The target is a DUF3347 domain-containing protein from Sphingobacteriaceae.

Target sequence: MKTFLFSIAMATIFLAACNSNSNQKIKNQTTANDTASGSRSEKQIAKSPVNEVISAYLQLKNALVNDDDKAAATAGNTLKTAAEKVMPSTLSPALAKVFKDITDDVKEHGEHIAANAGNIEHQREHFEMLSQEIYDLAKANEKSGQKLYYDHCPMYNNKKGGNWISETKTISNPYLGKKMTTCGSVQEELN

Starting binder sequence: QGEALEFFKIARKEYMKNPEVQKLPEEEQDKKFLKMFKENFPEDYKEYLEELKEKKKKKKKKKK

Predicted structure:
């Protein structure tokens, strides 16, 4: 009876080496044709070098819509990584200027969101600030080929409201989640 | 004053935009909203009730 408990403990040490990394890319290395990002479904919107950043932001938004703090943490790390991959020298001058102004904050918010699975309220605080940076980026990203929407809910943050960017006109609220998914309205169409 | 009454109205309006709520009888819609509001905005609900009582008291005092 006691003996089998010890076996289990032993098995885990082993690979301790990898577990702290397990949620970093795990190296989904390159599945087929994989450019690092190419393993995703972003093909239809990849007309601008910053499209990976916006795509990761939208994944984060959708995780928060579903009250999914673990998916939000994963998306926060993807966002940080996507921002790290952007080379400003490959961007138009106007887009490069905006990206340089916001990239450090975007990476910091992504890192904090990634570190806070189990605390969705803290993730949403960072997401609200992040949304302001992504708004600036999305406005500057004129050639994205993707229609985006700038939304507002009046009930978040002690009634100060909260803004976000979405890929659909239909409102799905990332701050209140399933409690009030329909809170909000489109303030501006981007692109 | 009146901020809590206004917030309650805004919250109800935003909640009632949900199609799954709209399918319900009107009485059940209000019950679901109140349950959600009490659970998620308890201090605002408390303030709403206080403002509603004050508004009713002032109406009775003013005159017939």
């Amino acid at each position: 009876m006691k003996t089998f408990l010890f076996s289990i403990a032993m098995a885990t040490i082993f690979l301790a080496a990898c577990n702290s990394n397990s949620n970093q890319k795990i190296k989904n290395q390159t599945t087929a044709n994989d450019t690092a990002s190419g393993s995703r479904s972003e093909k239809q919107i990849a007309k601008s070098p910053v499209n990976e950043v916006i795509s990761a932001y939208l994944q984060l938004k959708n995780a928060l819509v579903n009250d999914d703090d673990k998916a939000a943490a994963t998306a926060g790390n993807t966002l940080k990584t996507a921002a790290e991959k952007v080379m400003p020298s490959t961007l138009s001058p106007a887009l490069a200027k905006v990206f340089k102004d916001i990239t450090d904050d975007v990476k910091e918010h992504g890192e904090h969101i990634a570190a806070n699975a189990g605390n969705i309220e803290h993730q949403r605080e960072h997401f609200e600030m992040l949304s302001q940076e992504i708004y600036d980026l999305a406005k500057a990203n004129e050639k994205s080929g993707q229609k985006l929407y700038y939304d507002h809910c009046p009930m978040y943050n002690n009634k100060k409201g909260g803004n976000w960017i979405s890929e659909t006109k239909t409102i799905s609220n990332p701050y209140l989640g399933k409690k009030m998914t329909t809170c909000g309205s489109v303030q501006e169409e981007l692109n | 004053q009146g901020e809590a009454l206004e917030f309650f109205k805004i919250a109800r309006k935003e909640y009632m935009k949900n199609p799954e709520v709209q399918k319900l009888p009107e009485e059940e819609q209000d019950k679901k909203f109140l349950k959600m509001f009490k659970e998620n905005f308890p201090e605002d609900y408390k303030e709403y009730l206080e403002e509603l009582k004050e508004k009713k008291k002032k109406k009775k005092k003013k005159k017939k």

All structures and binding outcomes described here are computed, and none is measured.

## Round 1: positions 18 and 40

Replacing binder Asn18 with Phe and Asn40 with Arg sends predicted binding sharply down. Asn18, in a loop, rests against target Thr182, and Asn40, in helix 3, against target Lys179. The variant has no reliable modelled pose. Arginine may be repelled by the lysine, although the bulky phenylalanine could also be responsible. The starting design remains the current lead.

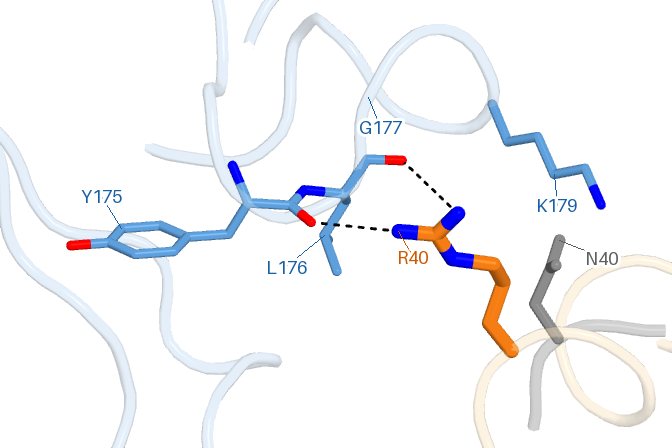
Asn40 to Arg near target Leu176 and Lys179, with the old side chain gray, the new one orange and target residues blue. Dashes in these pictures mark polar contacts in a single prediction; the text goes by what most predictions agree on, which may be fewer bonds.

## Round 2: positions 10 and 11

With Ile10 to Ser and Ala11 to Tyr, predicted affinity worsens greatly. The original helix 1 residues touch target Pro154 and Met155, respectively, and the variant cannot be placed with confidence. Serine gives up nonpolar surface while tyrosine may crowd the methionine, and either could explain the loss. Neither is kept.

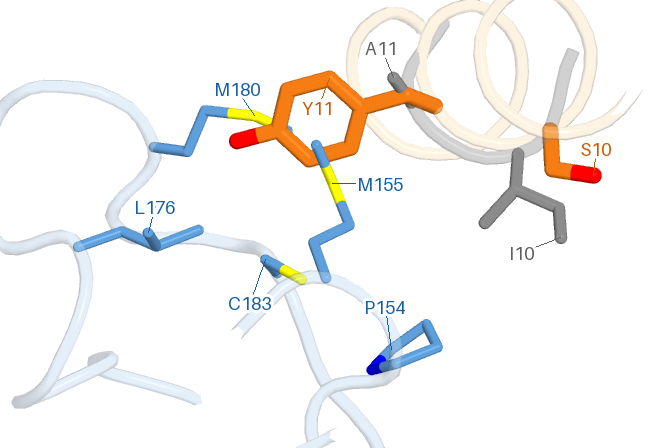
Ile10 to Ser and Ala11 to Tyr, overlaid on the earlier pose near target Pro154, Met155 and Met180.

## Round 3: position 36

For Met36 to Tyr, modelled binding gets worse. Met36 lies in helix 3 against target Met180, and the tyrosine variant has no dependable pose. A flexible methionine can probably adapt to its neighbor in a way that a rigid ring cannot. Met36 stays.

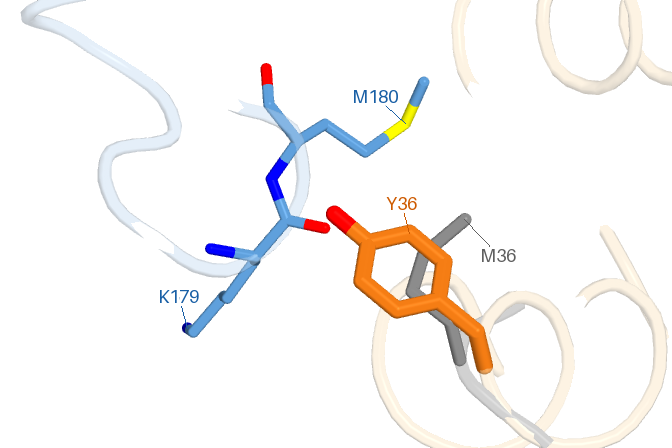
Met36 to Tyr, overlaid on the earlier pose beside target Lys179 and Met180.

## Round 4: positions 7 and 18

According to the model, Phe7 to Tyr with Asn18 to Asp probably enhances recognition of the target. Tyr7, in helix 1, preserves the ring's packing against target Met155 and Lys159 and adds a hydrogen bond to the Met155 backbone. Asp18 still touches target Thr182. Elsewhere, binder Asn40 gains a hydrogen bond to the target's Lys179 backbone, and binder Phe41 reaches target Leu176. The new hydroxyl is a plausible contributor, but its effect is not isolated. Both replacements enter the current lead.

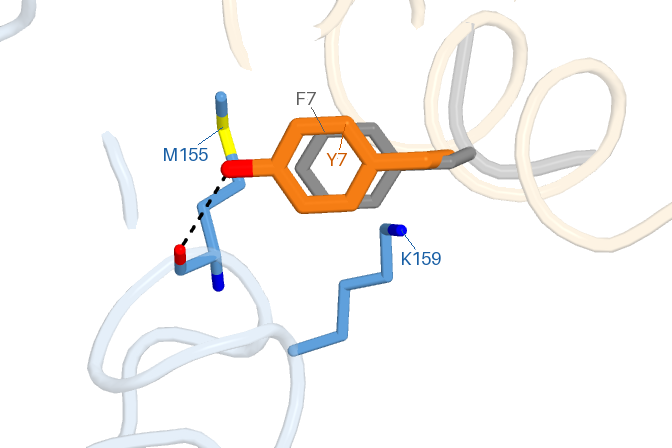
Phe7 to Tyr beside target Met155 and Lys159.

## Round 5: positions 17 and 40

The variant combining Lys17 to Ala and Asn40 to Lys is predicted to bind much less tightly than the current lead. Lys17 and Asn40 hydrogen-bond to the target backbone at Gly184 and Lys179, respectively, and no convincing pose emerges without them. Alanine cannot supply the first bond, and position 40 again brings a positive charge near Lys179. Either may be costly, and both are discarded.

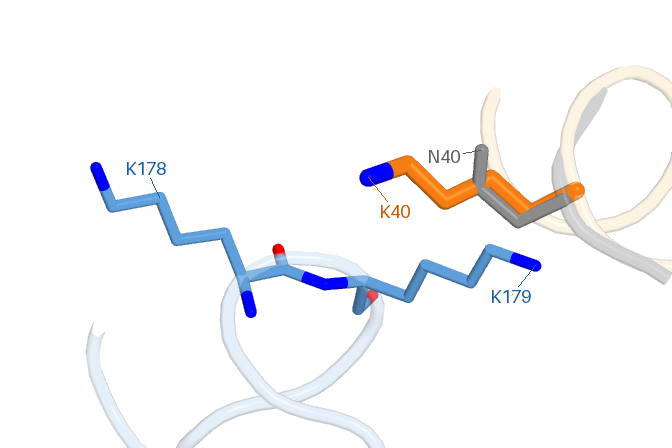
Asn40 to Lys, overlaid on the earlier pose near target Lys178 and Lys179.

## Round 6: position 40

With Asn40 to Val alone, predicted binding goes up. Valine gives up the hydrogen bond but still lies against target Lys179, whose long hydrocarbon stem may suit a small nonpolar partner.

The surrounding contacts also shift. Binder Tyr15 meets target Met180, binder Lys17 meets target Thr182, and the backbone of binder Glu14 hydrogen-bonds to Thr182. Glu14 loses contact with target Pro154, and Tyr7 loses its bond to the Met155 backbone, so the gain may reflect an overall reseating. Val40 is carried forward.

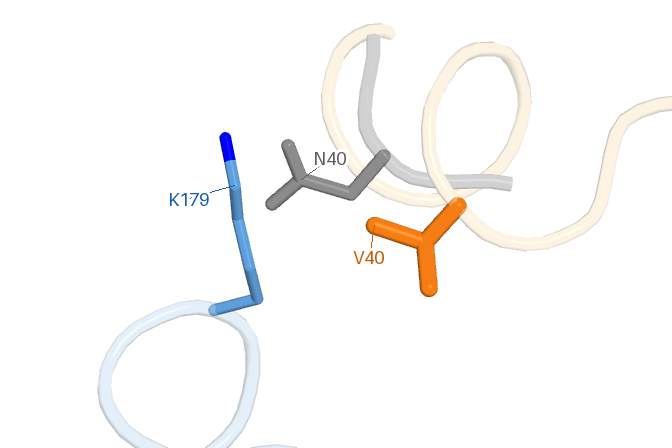
Asn40 to Val beside target Lys179.

## Round 7: position 37

For Phe37 to Asn, computed affinity falls steeply. Phe37, in helix 3, only grazes target Met155, yet the variant has no reliable pose. So small a contact does not explain the loss, and the ring may instead support the binder's own fold. Phe37 is retained.

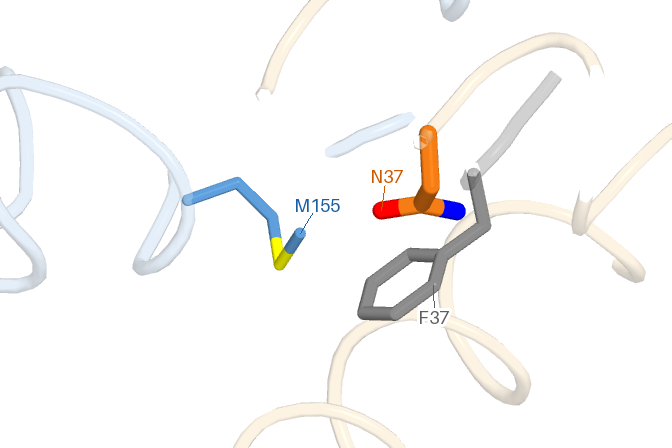
Phe37 to Asn near target Met155.

## Round 8: positions 2 and 37

When Gly2 changes to Ser and Phe37 to Tyr, modelled binding stays about where it was. Position 2, in a loop, has no persistent target contact in either form, and Tyr37 brushes target Met155 as phenylalanine does. Together with round 7, this suggests that an aromatic ring is what matters at position 37. The current lead is unchanged.

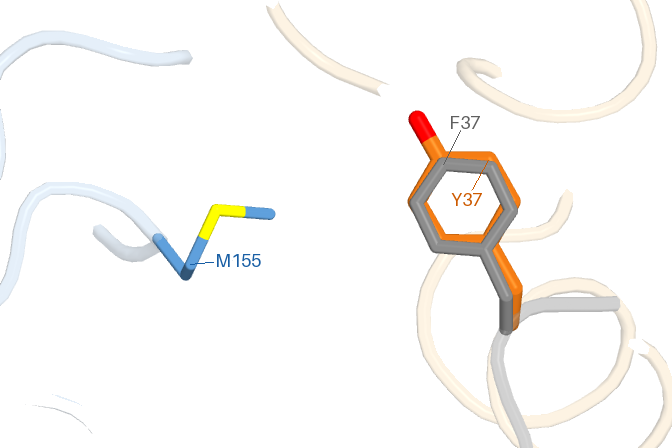
Phe37 to Tyr near target Met155.

## Round 9: positions 14 and 18

In the model, Glu14 to Asp with Asp18 to Ser probably impairs recognition severely. Glu14, in helix 1, lies against target Cys183, hydrogen-bonds to the Gly184 backbone and uses its own backbone to bond with Thr182. Asp18 only skims Thr182. The variant's pose is unresolved. Aspartate keeps the charge but is one carbon shorter and may not reach Gly184, although Ser18 could also contribute. Both are dropped.

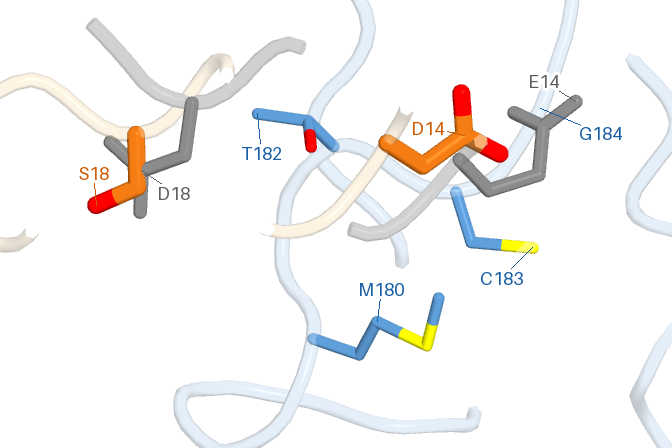
Glu14 to Asp and Asp18 to Ser near target Thr182, Cys183 and Gly184.

## Round 10: position 10

The Ile10 to Ala variant is expected to bind less tightly than the current lead. Isoleucine sits against target Pro154, whereas alanine makes only marginal contact with Met155. Binder Lys17 also loses its packing against target Thr182. Covering the proline ring appears to require a larger nonpolar side chain, and Ile10 stays.

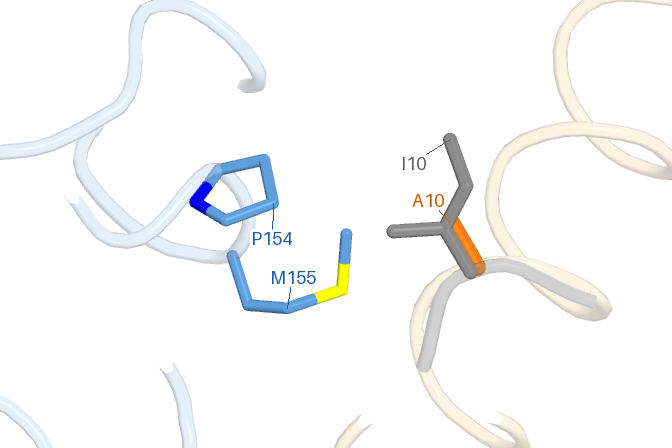
Ile10 to Ala beside target Pro154 and Met155.

## Round 11: positions 10 and 14

With Ile10 to Ala and Glu14 to Lys, predicted binding drops sharply. The original residues contact target Pro154 and the Thr182 to Gly184 stretch, and the variant has no trustworthy pose. Because Ala10 alone costs less, Lys14 probably adds to the damage. Unlike glutamate, its side chain cannot accept a hydrogen bond from a backbone amide. Neither replacement is adopted.

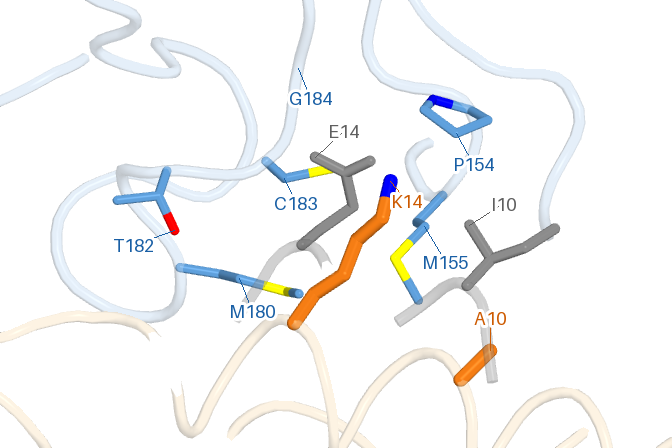
Ile10 to Ala and Glu14 to Lys near target Pro154, Thr182, Cys183 and Gly184.

## Round 12: position 41

For Phe41 to Ile, predicted affinity worsens greatly. From the loop after helix 3, Phe41 contacts target Met155, Leu176 and Met180, while the isoleucine variant cannot be positioned reliably. Hydrophobicity alone seems insufficient, and a broad, flat ring may be needed to span this patch. Phe41 is kept.

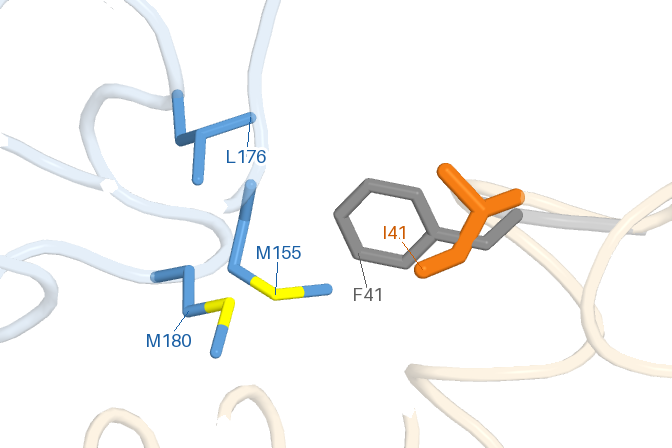
Phe41 to Ile, overlaid on the earlier pose among target Met155, Leu176 and Met180.

## Round 13: positions 7 and 11

When Tyr7 changes to Trp and Ala11 to Ile, modelled binding gets much worse. Trp7 still lies against target Met155 and Lys159, and Ile11 touches Met180 as well as alanine's partner, Met155. Binder Glu14 also meets Met155, but binder Glu47 loses its salt bridge to target Lys159. The added bulk at either position may disturb the fit despite the extra contacts. The current lead stands.

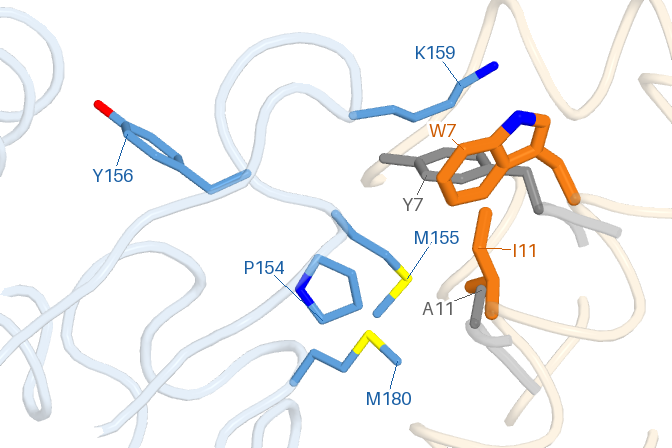
Tyr7 to Trp and Ala11 to Ile near target Met155, Lys159 and Met180.

## Round 14: positions 3 and 11

The model indicates that Glu3 to Pro with Ala11 to Gly probably improves recognition. Position 3 has no lasting target contact before or after, and Gly11 only grazes target Met155 and Met180, where alanine rests against Met155. The contacts alone do not explain the gain. Glycine may leave room for the methionines, consistent with the losses in both variants that enlarge position 11, or proline may stabilize the start of helix 1. Both join the current lead.

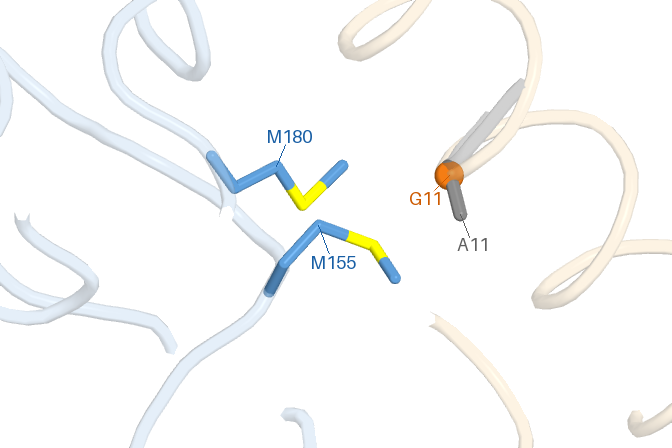
Ala11 to Gly near target Met155 and Met180.

## Round 15: positions 12 and 27

The variant with Arg12 to Lys and Glu27 to Ala is predicted to bind about as tightly as the current lead. Neither position, in helices 1 and 3 respectively, contacts the target consistently before or after, which probably explains the tolerance. Neither replacement is carried forward.

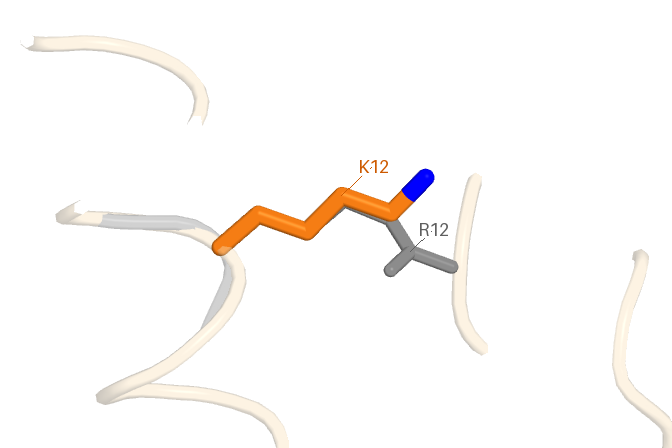
Arg12 to Lys, with no target residue close enough to be drawn.

## Round 16: position 12

With Arg12 to Lys alone, predicted binding is essentially unchanged. Both side chains are positively charged, and neither engages the target steadily. This also suggests that Glu27 to Ala has little effect in round 15. Arg12 stays.

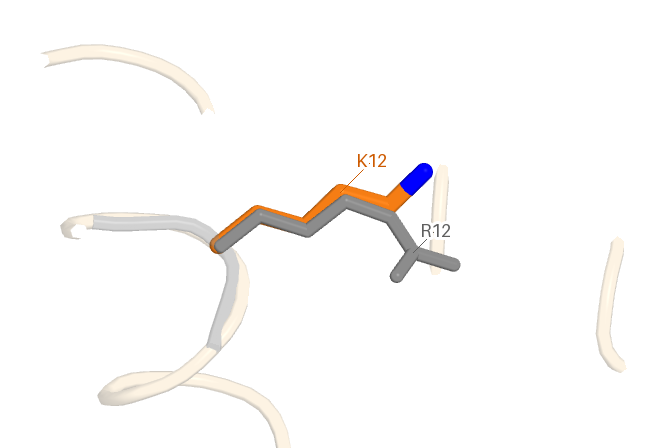
Arg12 to Lys, with no target residue within drawing range.

## The best design and what the target favors

The best design comes from round 14 and carries Glu3 to Pro, Phe7 to Tyr, Ala11 to Gly, Asn18 to Asp and Asn40 to Val. It is predicted to bind far better than the starting design, with a confidently modelled interface.

Final binder sequence: QGPALEYFKIGRKEYMKDPEVQKLPEEEQDKKFLKMFKEVFPEDYKEYLEELKEKKKKKKKKKK

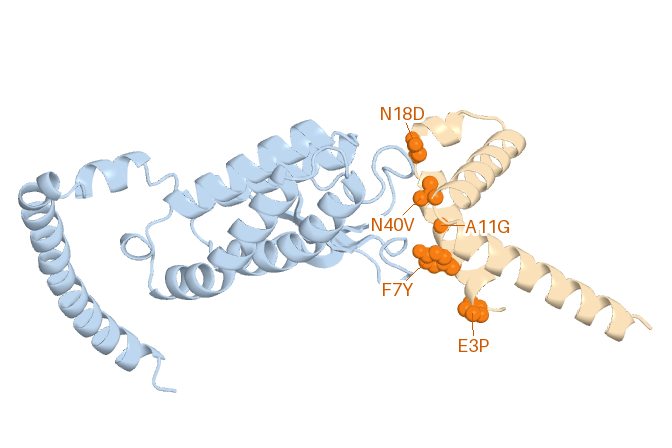
The whole final complex, with the target pale blue, the binder pale orange and side chains that differ from the start as orange spheres.

The predictions favor closely fitted nonpolar cover for the target's loop residues Pro154, Met155, Leu176 and Met180. Binder Ile10, Tyr15, Met36 and Phe41 provide it, with a very small residue at position 11 and an aromatic ring at position 37. Binder Tyr7 lies against target Met155 and Lys159 and, in this design, hydrogen-bonds to the Pro154 backbone.

Around that patch, binder Glu14 and Lys17 hydrogen-bond to the target's Gly184 backbone, and Asp18 rests on target Thr182. The target's lysines take acidic partners: binder Asp44 and Glu47 form salt bridges with Lys159, and binder Glu39 with Lys179, where the small, nonpolar Val40 also packs.

Single replacements argue against alanine at binder position 10, tyrosine at 36, asparagine at 37 and isoleucine at 41. Paired replacements suggest, less firmly, avoiding bulk at position 11, tryptophan at 7, a shorter or positive side chain at 14, alanine at 17 and positive charge at 40. Positions 2, 12 and 27 appear to tolerate the changes tested.